Target, the four helix bundle protein from Candidatus Woesebacteria bacterium RBG_13_36_22: MIDCFDEVFDEVNKQLELITVTSEGLAESKERAANFLVVEAVLIEYLRQIDGELAKRSSLKDATFANKINRVAGKNITERKINIATDEEYASIRESFEELDALREWVKGHIKIFENAHIMYRGFSREDR

Starting binder: SLEEEFERALEEVRSLRELPRVYDAFLARVERTGDEDAFLEAVELIQIPNEQFKRLLERRRSR

Modelled complex:
């Protein structure tokens, strides 16, 4: 699922640079406004895929926690919750979940950036002076 | 300056979860001013935290 991150990352950075390059006229501004909506749509679809995978990783993390919590050392539930954090299997699953959750937030941030860029260039494309 | 403030915030980042909050803080400041030039400046600076995000992801995968 996150296997296409490098492609998405490269495209996002290319488009971010284009936001700051001076447009040469109303027609170019209109084209950029449309292109930034396309980037936003690509990111929304990527976000949908990320959300689906997060649900799977969340379920796995919860199942692994439930399976292990009564098997780890600890005199009470609080101590066992602390100790499960160092369990190699659980830690690996938690890190995999946290990694994807961070990616989700990165994508959401860029969706907002390209929406703002679209609005800005839509405004530029409507200026007659 | 926004650049100095952004660099200072970036120095505080210790985990992948903190980077989106840095983005949000910068964009919130830019949106609050309503200044297109400030938005453009923030977009130019965003590449720094984008590279840090990629490095943090690669670092976790290499463990």
């Amino acid at each position: 699922m996150i296997d296409c991150f490098d492609e998405v990352f490269d495209e996002v950075n290319k488009q971010l640079e284009l936001i700051t390059v001076t447009s040469e006229g109303l027609a170019e501004s209109k084209e950029r406004a449309a292109n930034f909506l396309v980037v936003e749509a690509v990111l929304i679809e990527y976000l949908r895929q990320i959300d689906g995978e997060l649900a799977k990783r969340s379920s796995l993390k919860d199942a692994t926690f439930a399976n292990k919590i009564n098997r780890v050392a600890g005199k009470n539930i609080t101590e066992r919750k602390i100790n499960i954090a160092t369990d190699e299997e659980y830690a690996s699953i938690r890190e995999s979940f946290e990694e994807l959750d961070a990616l989700r937030e990165w994508v959401k941030g860029h969706i907002k950036i390209f929406e703002n860029a679209h609005i800005m260039y839509r405004g530029f494309s409507r200026e007659d002076r | 300056s926004l650049e100095e403030e952004f660099e200072r915030a970036l120095e505080e980042v210790r985990s992948l979860r903190e980077l989106p909050r840095v983005y949000d803080a910068f964009l919130a400041r830019v949106e609050r001013t309503g200044d297109e030039d400030a938005f453009l400046e923030a977009v130019e600076l965003i590449q720094i935290p984008n590279e840090q995000f990629k490095r943090l992801l690669e670092r976790r995968r290499s463990r």

All structures and outcomes here are model-based predictions, and none was tested experimentally.

## Mutant 1

In silico, the affinity of L27->Y + A38->E improved over the starting binder's. On binder helix 2, L27 had rested against target I113, whereas the tyrosine lay over G109, where the absence of a side chain may leave room for a ring. Position 38 made no lasting contact in either form. Binder L16 and R17 picked up target E99 and E98, respectively, while binder E31 lost its hydrogen bond to target N116. The pair became the incumbent, with neither edit isolated.

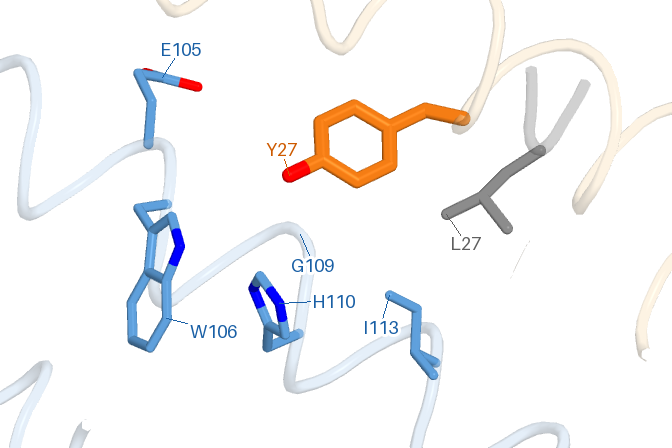
L27->Y beside target W106, G109 and I113, with the old side chain gray, the new one orange and target residues blue. Only one of the repeated predictions is pictured each time, with dashes for its possible hydrogen bonds; the text follows the consensus of the predictions, so the two can differ.

## Mutant 2

The model estimated that I46->D sharply diminished binding. I46, on binder helix 3, had leaned on target L16, and with aspartate there no reliable complex emerged. Burying a carboxylate against a hydrocarbon surface strips away its water without compensation, which probably explains the loss. I46 stayed.

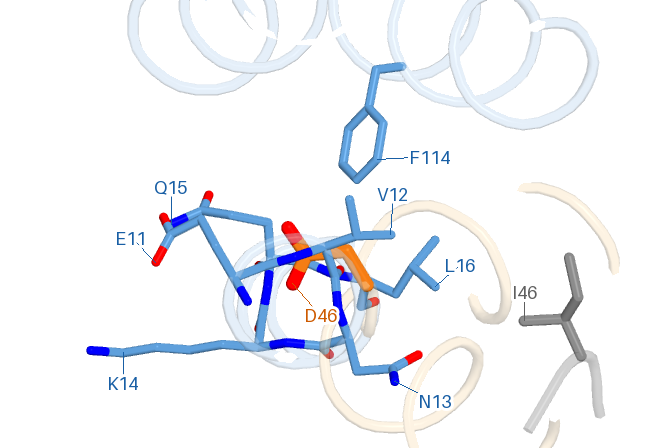
I46->D overlaid on the earlier design's pose, near target V12, N13 and L16.

## Mutant 3

For F53->L + R61->Y, the predicted binding outlook was negative. Binder F53 had filled a hydrophobic patch formed by target F5, A102, L103 and W106. The smaller leucine kept W106 and found F9 but let go of the rest. Further along helix 3, tyrosine gave up R61's salt bridge to target D6 and formed nothing steady instead. Either loss could have mattered, and the incumbent stood.

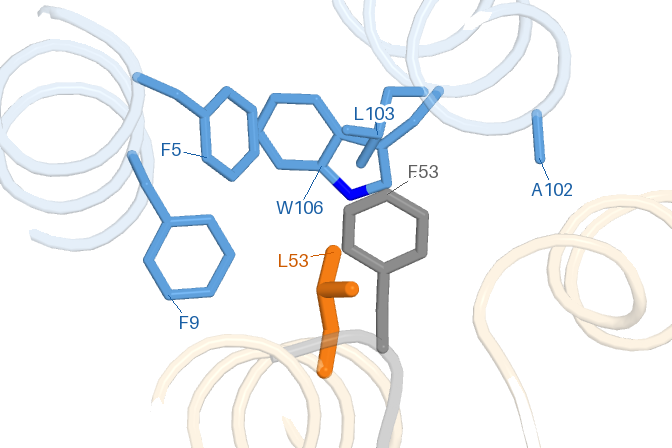
F53->L among target F5, F9, A102, L103 and W106.

## Mutant 4

The affinity of L16->M + Y23->F was estimated to be lower than the incumbent's. Binder L16 had sat against target E99, while the more flexible methionine only grazed E99 and A102. Phenylalanine preserved Y23's contact with target W106, but nearby binder F26 came away from target I113. Helix 2 seemed more loosely seated, and neither edit was kept.

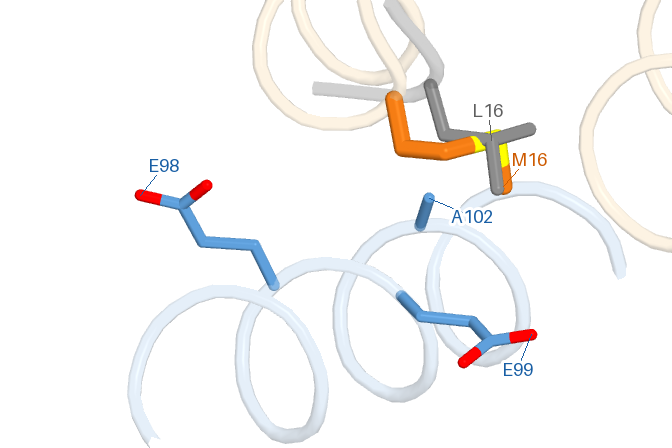
L16->M near target E98, E99 and A102.

## Mutant 5

The binder bearing L16->F + R17->K + Y23->L + R60->F was predicted to underperform the incumbent by a wide margin. F16 spread across target E95, E98 and E99, but K17 lacked arginine's salt bridge to E98. F60 likewise surrendered a salt bridge to target E95, and L23 scarcely reached target W106. Binder K54 also lost its pairing with target D10. Extra ring contact was probably a poor trade for charge pairing on this acidic surface, and the set was dropped.

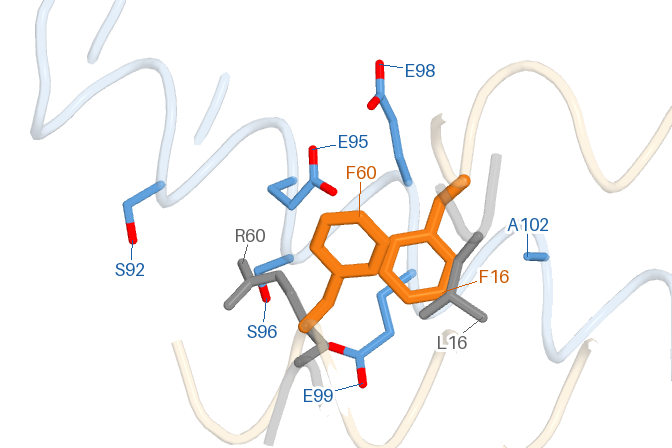
L16->F and R60->F beside target E95, E98 and E99.

## Mutant 6

Against the target, Y23->N + F39->A + L40->D + I46->V was computed to perform far worse than the incumbent, with no dependable bound arrangement. Binder F39 had covered target I19, I113, N116, A117 and M120, and L40 had met I19, T20 and M120. Alanine removed the ring, and aspartate brought charge to this largely nonpolar patch. The side chains facing target W106 and L16 also shrank. No single cause could be assigned, and all were discarded.

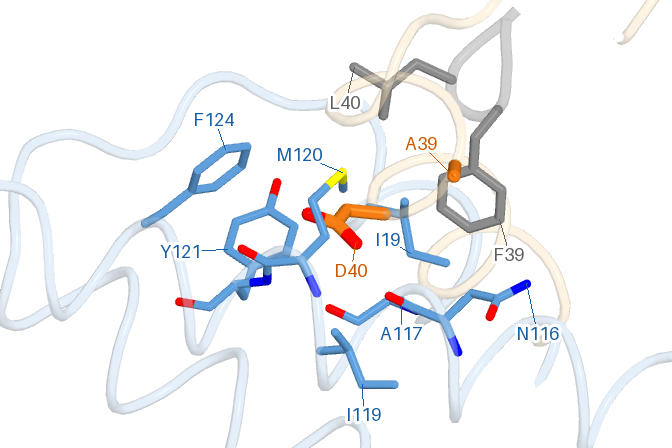
F39->A and L40->D overlaid on the earlier design's pose, near target I19, A117 and M120.

## Mutant 7

In silico, the affinity of V43->W + F53->L declined steeply relative to the incumbent, and no convincing complex formed. Binder V43 had nestled against target L16, I19 and T20. Leucine at 53 had still allowed docking in mutant 3, so suspicion fell on the tryptophan, which was probably too bulky for the valine's space. The incumbent remained.

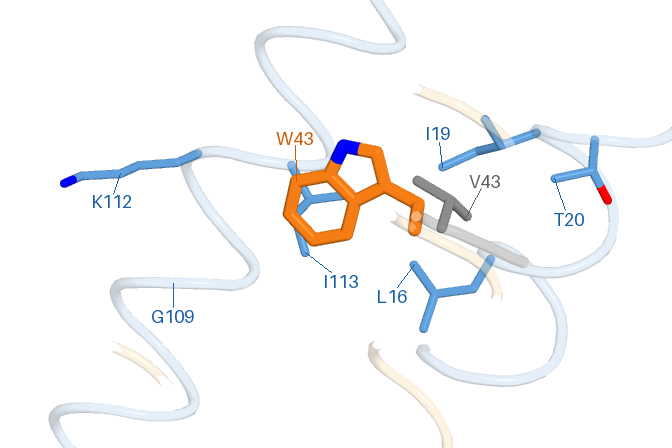
V43->W overlaid on the earlier design's pose, near target L16, I19, T20 and I113.

## Mutant 8

The model estimated that F39->Y + F53->W diminished binding. Binder Y39 still touched target I19, N116 and M120, and formed hydrogen bonds to the backbone of I113 and A117, where phenylalanine had simply packed. W53 kept F53's partners and added target F9. The contacts did not explain the decline, although burying polar groups or crowding these sites might carry a cost. Both phenylalanines stayed.

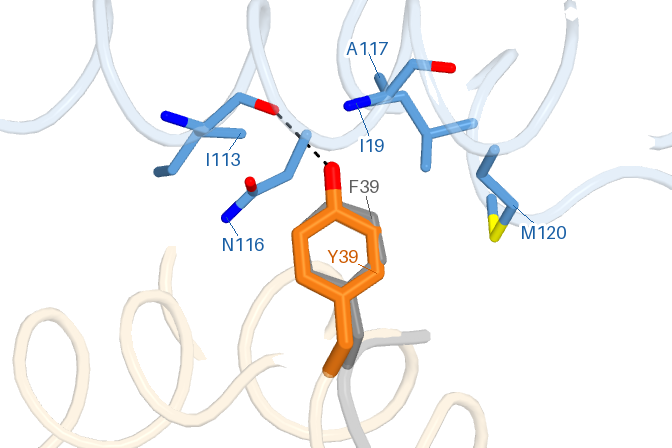
F39->Y among target I19, I113, N116, A117 and M120.

## Mutant 9

For Y27->N + F53->R, the predicted binding outlook was strongly negative, and the binder found no trustworthy placement. Asparagine removed the ring lying over target G109. Arginine put a positive charge into the patch of target F5, A102, L103 and W106, whose side chains offered it no counter-charge. That seemed the likelier problem, though it was not isolated. The pair was set aside.

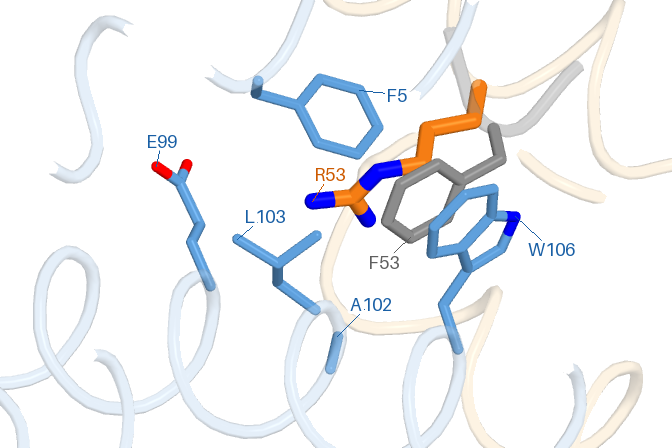
F53->R near target F5, E99, A102, L103 and W106.

## Mutant 10

The affinity of V30->H + E31->Q + F39->M + R60->F was estimated to be far below the incumbent's, with the binding mode left unresolved. Binder V30 had only brushed target N116. Q31 and F60 removed the charges that had paired with target K112 and E95, respectively, while M39 replaced a broad, rigid ring with a flexible chain. These losses may have compounded, and none of the edits was retained.

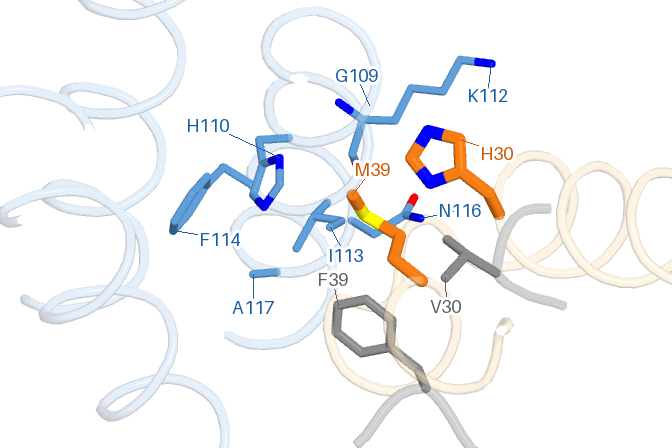
F39->M and V30->H overlaid on the earlier design's pose, near target K112, I113, N116 and A117.

## Mutant 11

The binder bearing Y23->L + F53->W was predicted to fall well short of the incumbent. As in mutant 5, binder L23 made only glancing contact with target W106, suggesting that this position needed an aromatic ring's reach. W53 held target A102, L103 and W106 but lost F5. Binder R17 and F26 also stopped packing against target E98 and I113, respectively. The incumbent was unchanged.

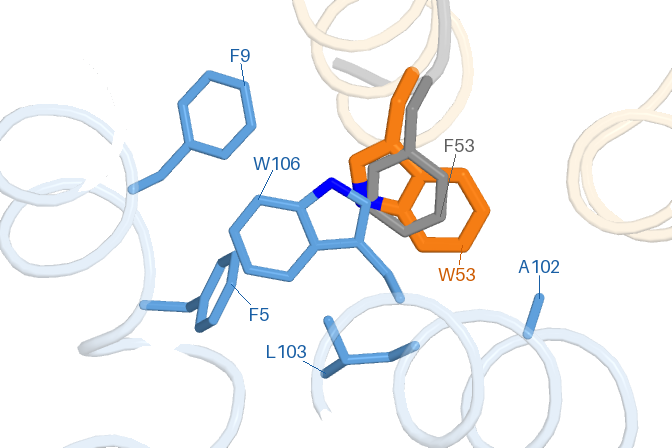
F53->W among target F5, F9, A102, L103 and W106.

## Mutant 12

Against the target, E36->R + F39->I was computed to perform much worse than the incumbent, giving no credible docked structure. Binder E36 had lain against target M120 and F124, and arginine both lengthened that side chain and reversed its charge. Isoleucine preserved hydrophobicity at 39 but probably could not span target I19, I113 and M120 as the ring had. Neither edit went forward.

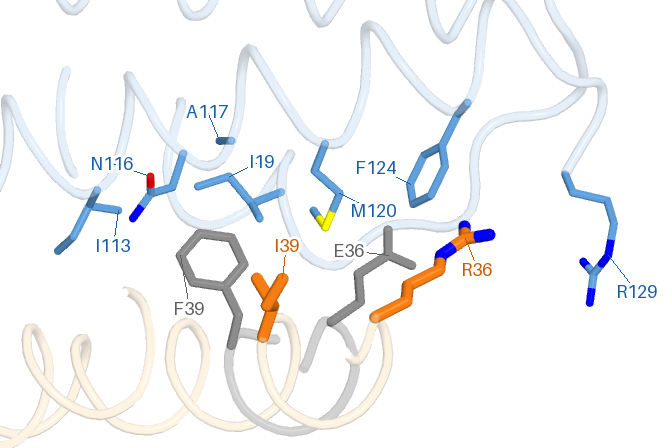
F39->I and E36->R overlaid on the earlier design's pose, near target I113, M120, F124 and R129.

## Mutant 13

In silico, the affinity of L16->I improved over the incumbent's. Isoleucine rested on target E99 just as leucine had. Elsewhere, binder Y23 gained a hydrogen bond to target W106, and binder R17 was no longer close to the like-charged target R94. Branching nearer the backbone may have subtly reseated helix 2. This lone edit earned the credit and joined the incumbent.

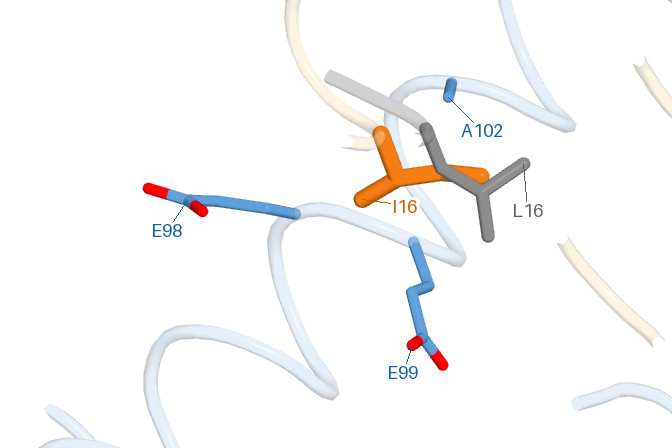
L16->I beside target E98, E99 and A102.

## Mutant 14

The model estimated that T33->Y + F53->L diminished binding. Position 33, in a binder loop, made no persistent target contact before or after. L53 touched target F9, L103 and W106 but lost F5 and A102, much as in mutant 3, and binder Y23 lost its new hydrogen bond. Poorer filling at 53 was the more plausible cause. The pair was dropped.

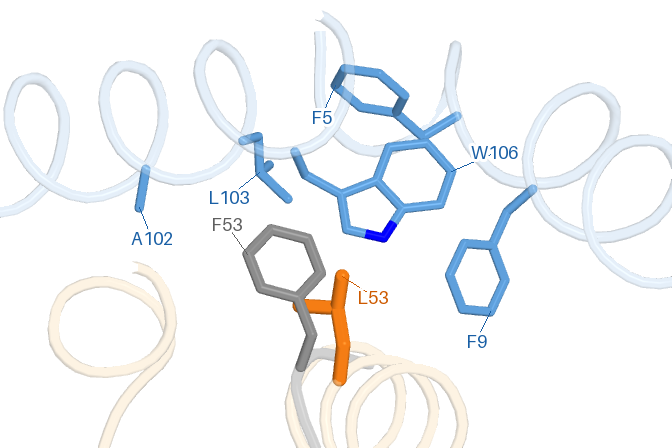
F53->L beside target F5, F9, A102, L103 and W106.

## Mutant 15

For F26->V + L57->V, the predicted binding outlook was strongly positive. Binder V26 gave up phenylalanine's contact with target I113, while V57 kept leucine's contact with target F5. Binder V30 now packed against target K112 and I113, and binder I16 reached target M1. However, binder P20 left target E105, F53 left target A102, and Y23's hydrogen bond disappeared. Smaller side chains may have let the helices settle differently, but the contacts did not account for so large a gain. Both edits entered the incumbent.

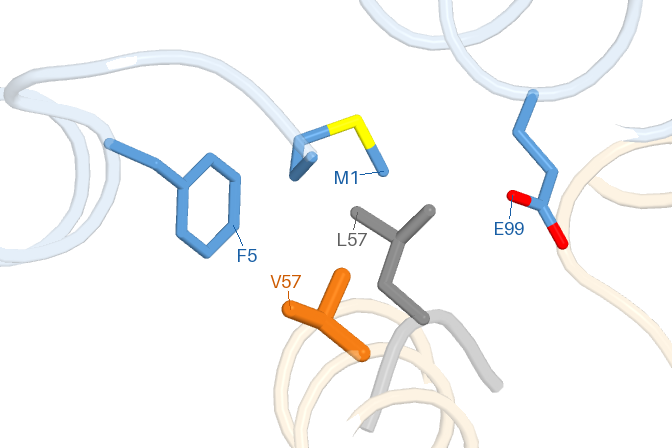
L57->V near target M1, F5 and E99.

## Mutant 16

The affinity of F39->M + V43->F + E44->A + R60->K was estimated to be much lower than the incumbent's. Binder M39 held none of the ring's contacts. F43 kept target I19 and reached I113 but left L16 and T20, and A44 hardly met T20. K60 preserved arginine's salt bridges to target E95 and E99, so the damage probably came from the disrupted packing around 39 and 43. The set was discarded.

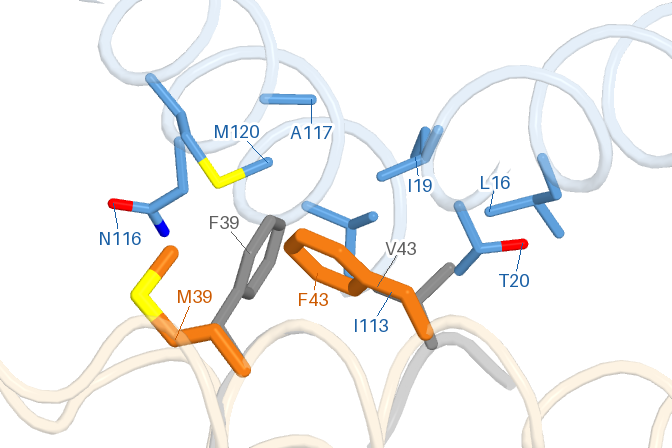
V43->F and F39->M among target L16, I19, T20, I113 and M120.

## Mutant 17

The binder bearing D24->R + A28->D + E44->R + P49->A was predicted to outperform the incumbent. Positions 24, 28 and 49 had no stable target contact in either form, and R44 only skimmed target T20, where glutamate had packed. Binder Y27 and I46 gained target I113, and Q47 gained target L16, while V30 lost its hold. Removing proline may have regularized helix 3, though no mutant isolated that effect. All four edits were kept.

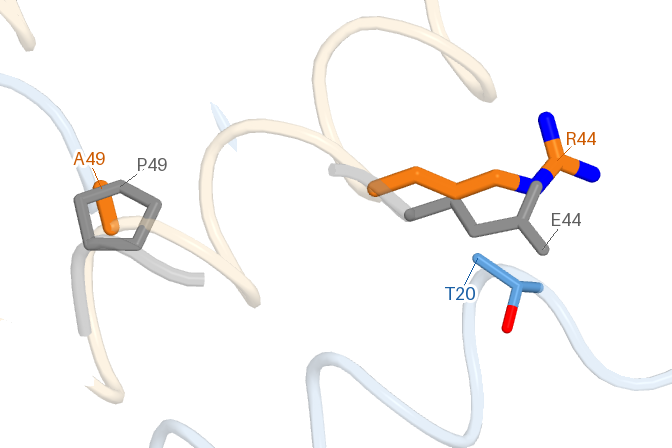
E44->R and P49->A, shown with target T20.

## Final design and target preferences

Mutant 17 was the best design overall, predicted to bind far better than the starting binder, with a confidently modelled interface. It carried L16->I + D24->R + F26->V + L27->Y + A28->D + A38->E + E44->R + P49->A + L57->V.

Final binder: SLEEEFERALEEVRSIRELPRVYRAVYDRVERTGDEDEFLEAVRLIQIANEQFKRLVERRRSR

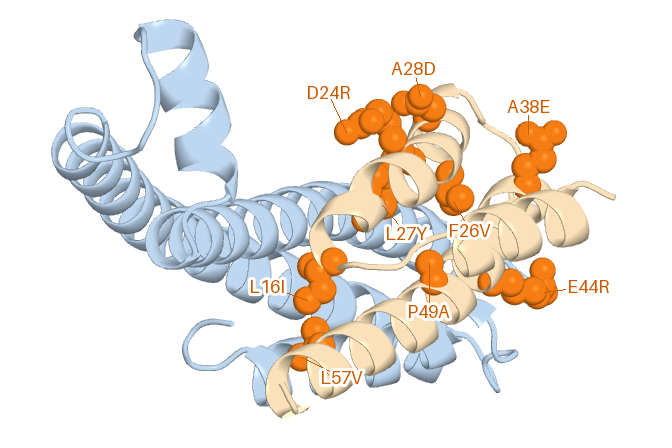
The whole final complex, with the target pale blue, the binder pale orange and side chains that differ from the start as orange spheres.

The predictions favored a hydrophobic core on binder helix 3, with F39 against target I113, A117 and M120, and F53 against target F9, L103 and W106. Every mutant replacing either phenylalanine fared worse, although each carried other edits too. Between them, aliphatic L40 and V43 suited target I19 and T20, and I46 suited target H110 and I113. Binder N50, never edited, supplied hydrogen bonds to target N13, W106 and H110.

On helix 2, the predictions favored isoleucine at 16 and tyrosines at 23 and 27, facing target W106 and G109, respectively. Valines at 26 and 57 were favored as a pair. Around the core, the best design matched charges: binder R17, K54, R60 and R61 met target E98, D10, E95/E99 and D6, respectively, and binder E31 met target K112.

The predictions argued against charge at core positions, most directly at 46, and against large rings at 43, smaller side chains at 23, and trading the salt-bridging arginines at 60 and 61 for aromatics.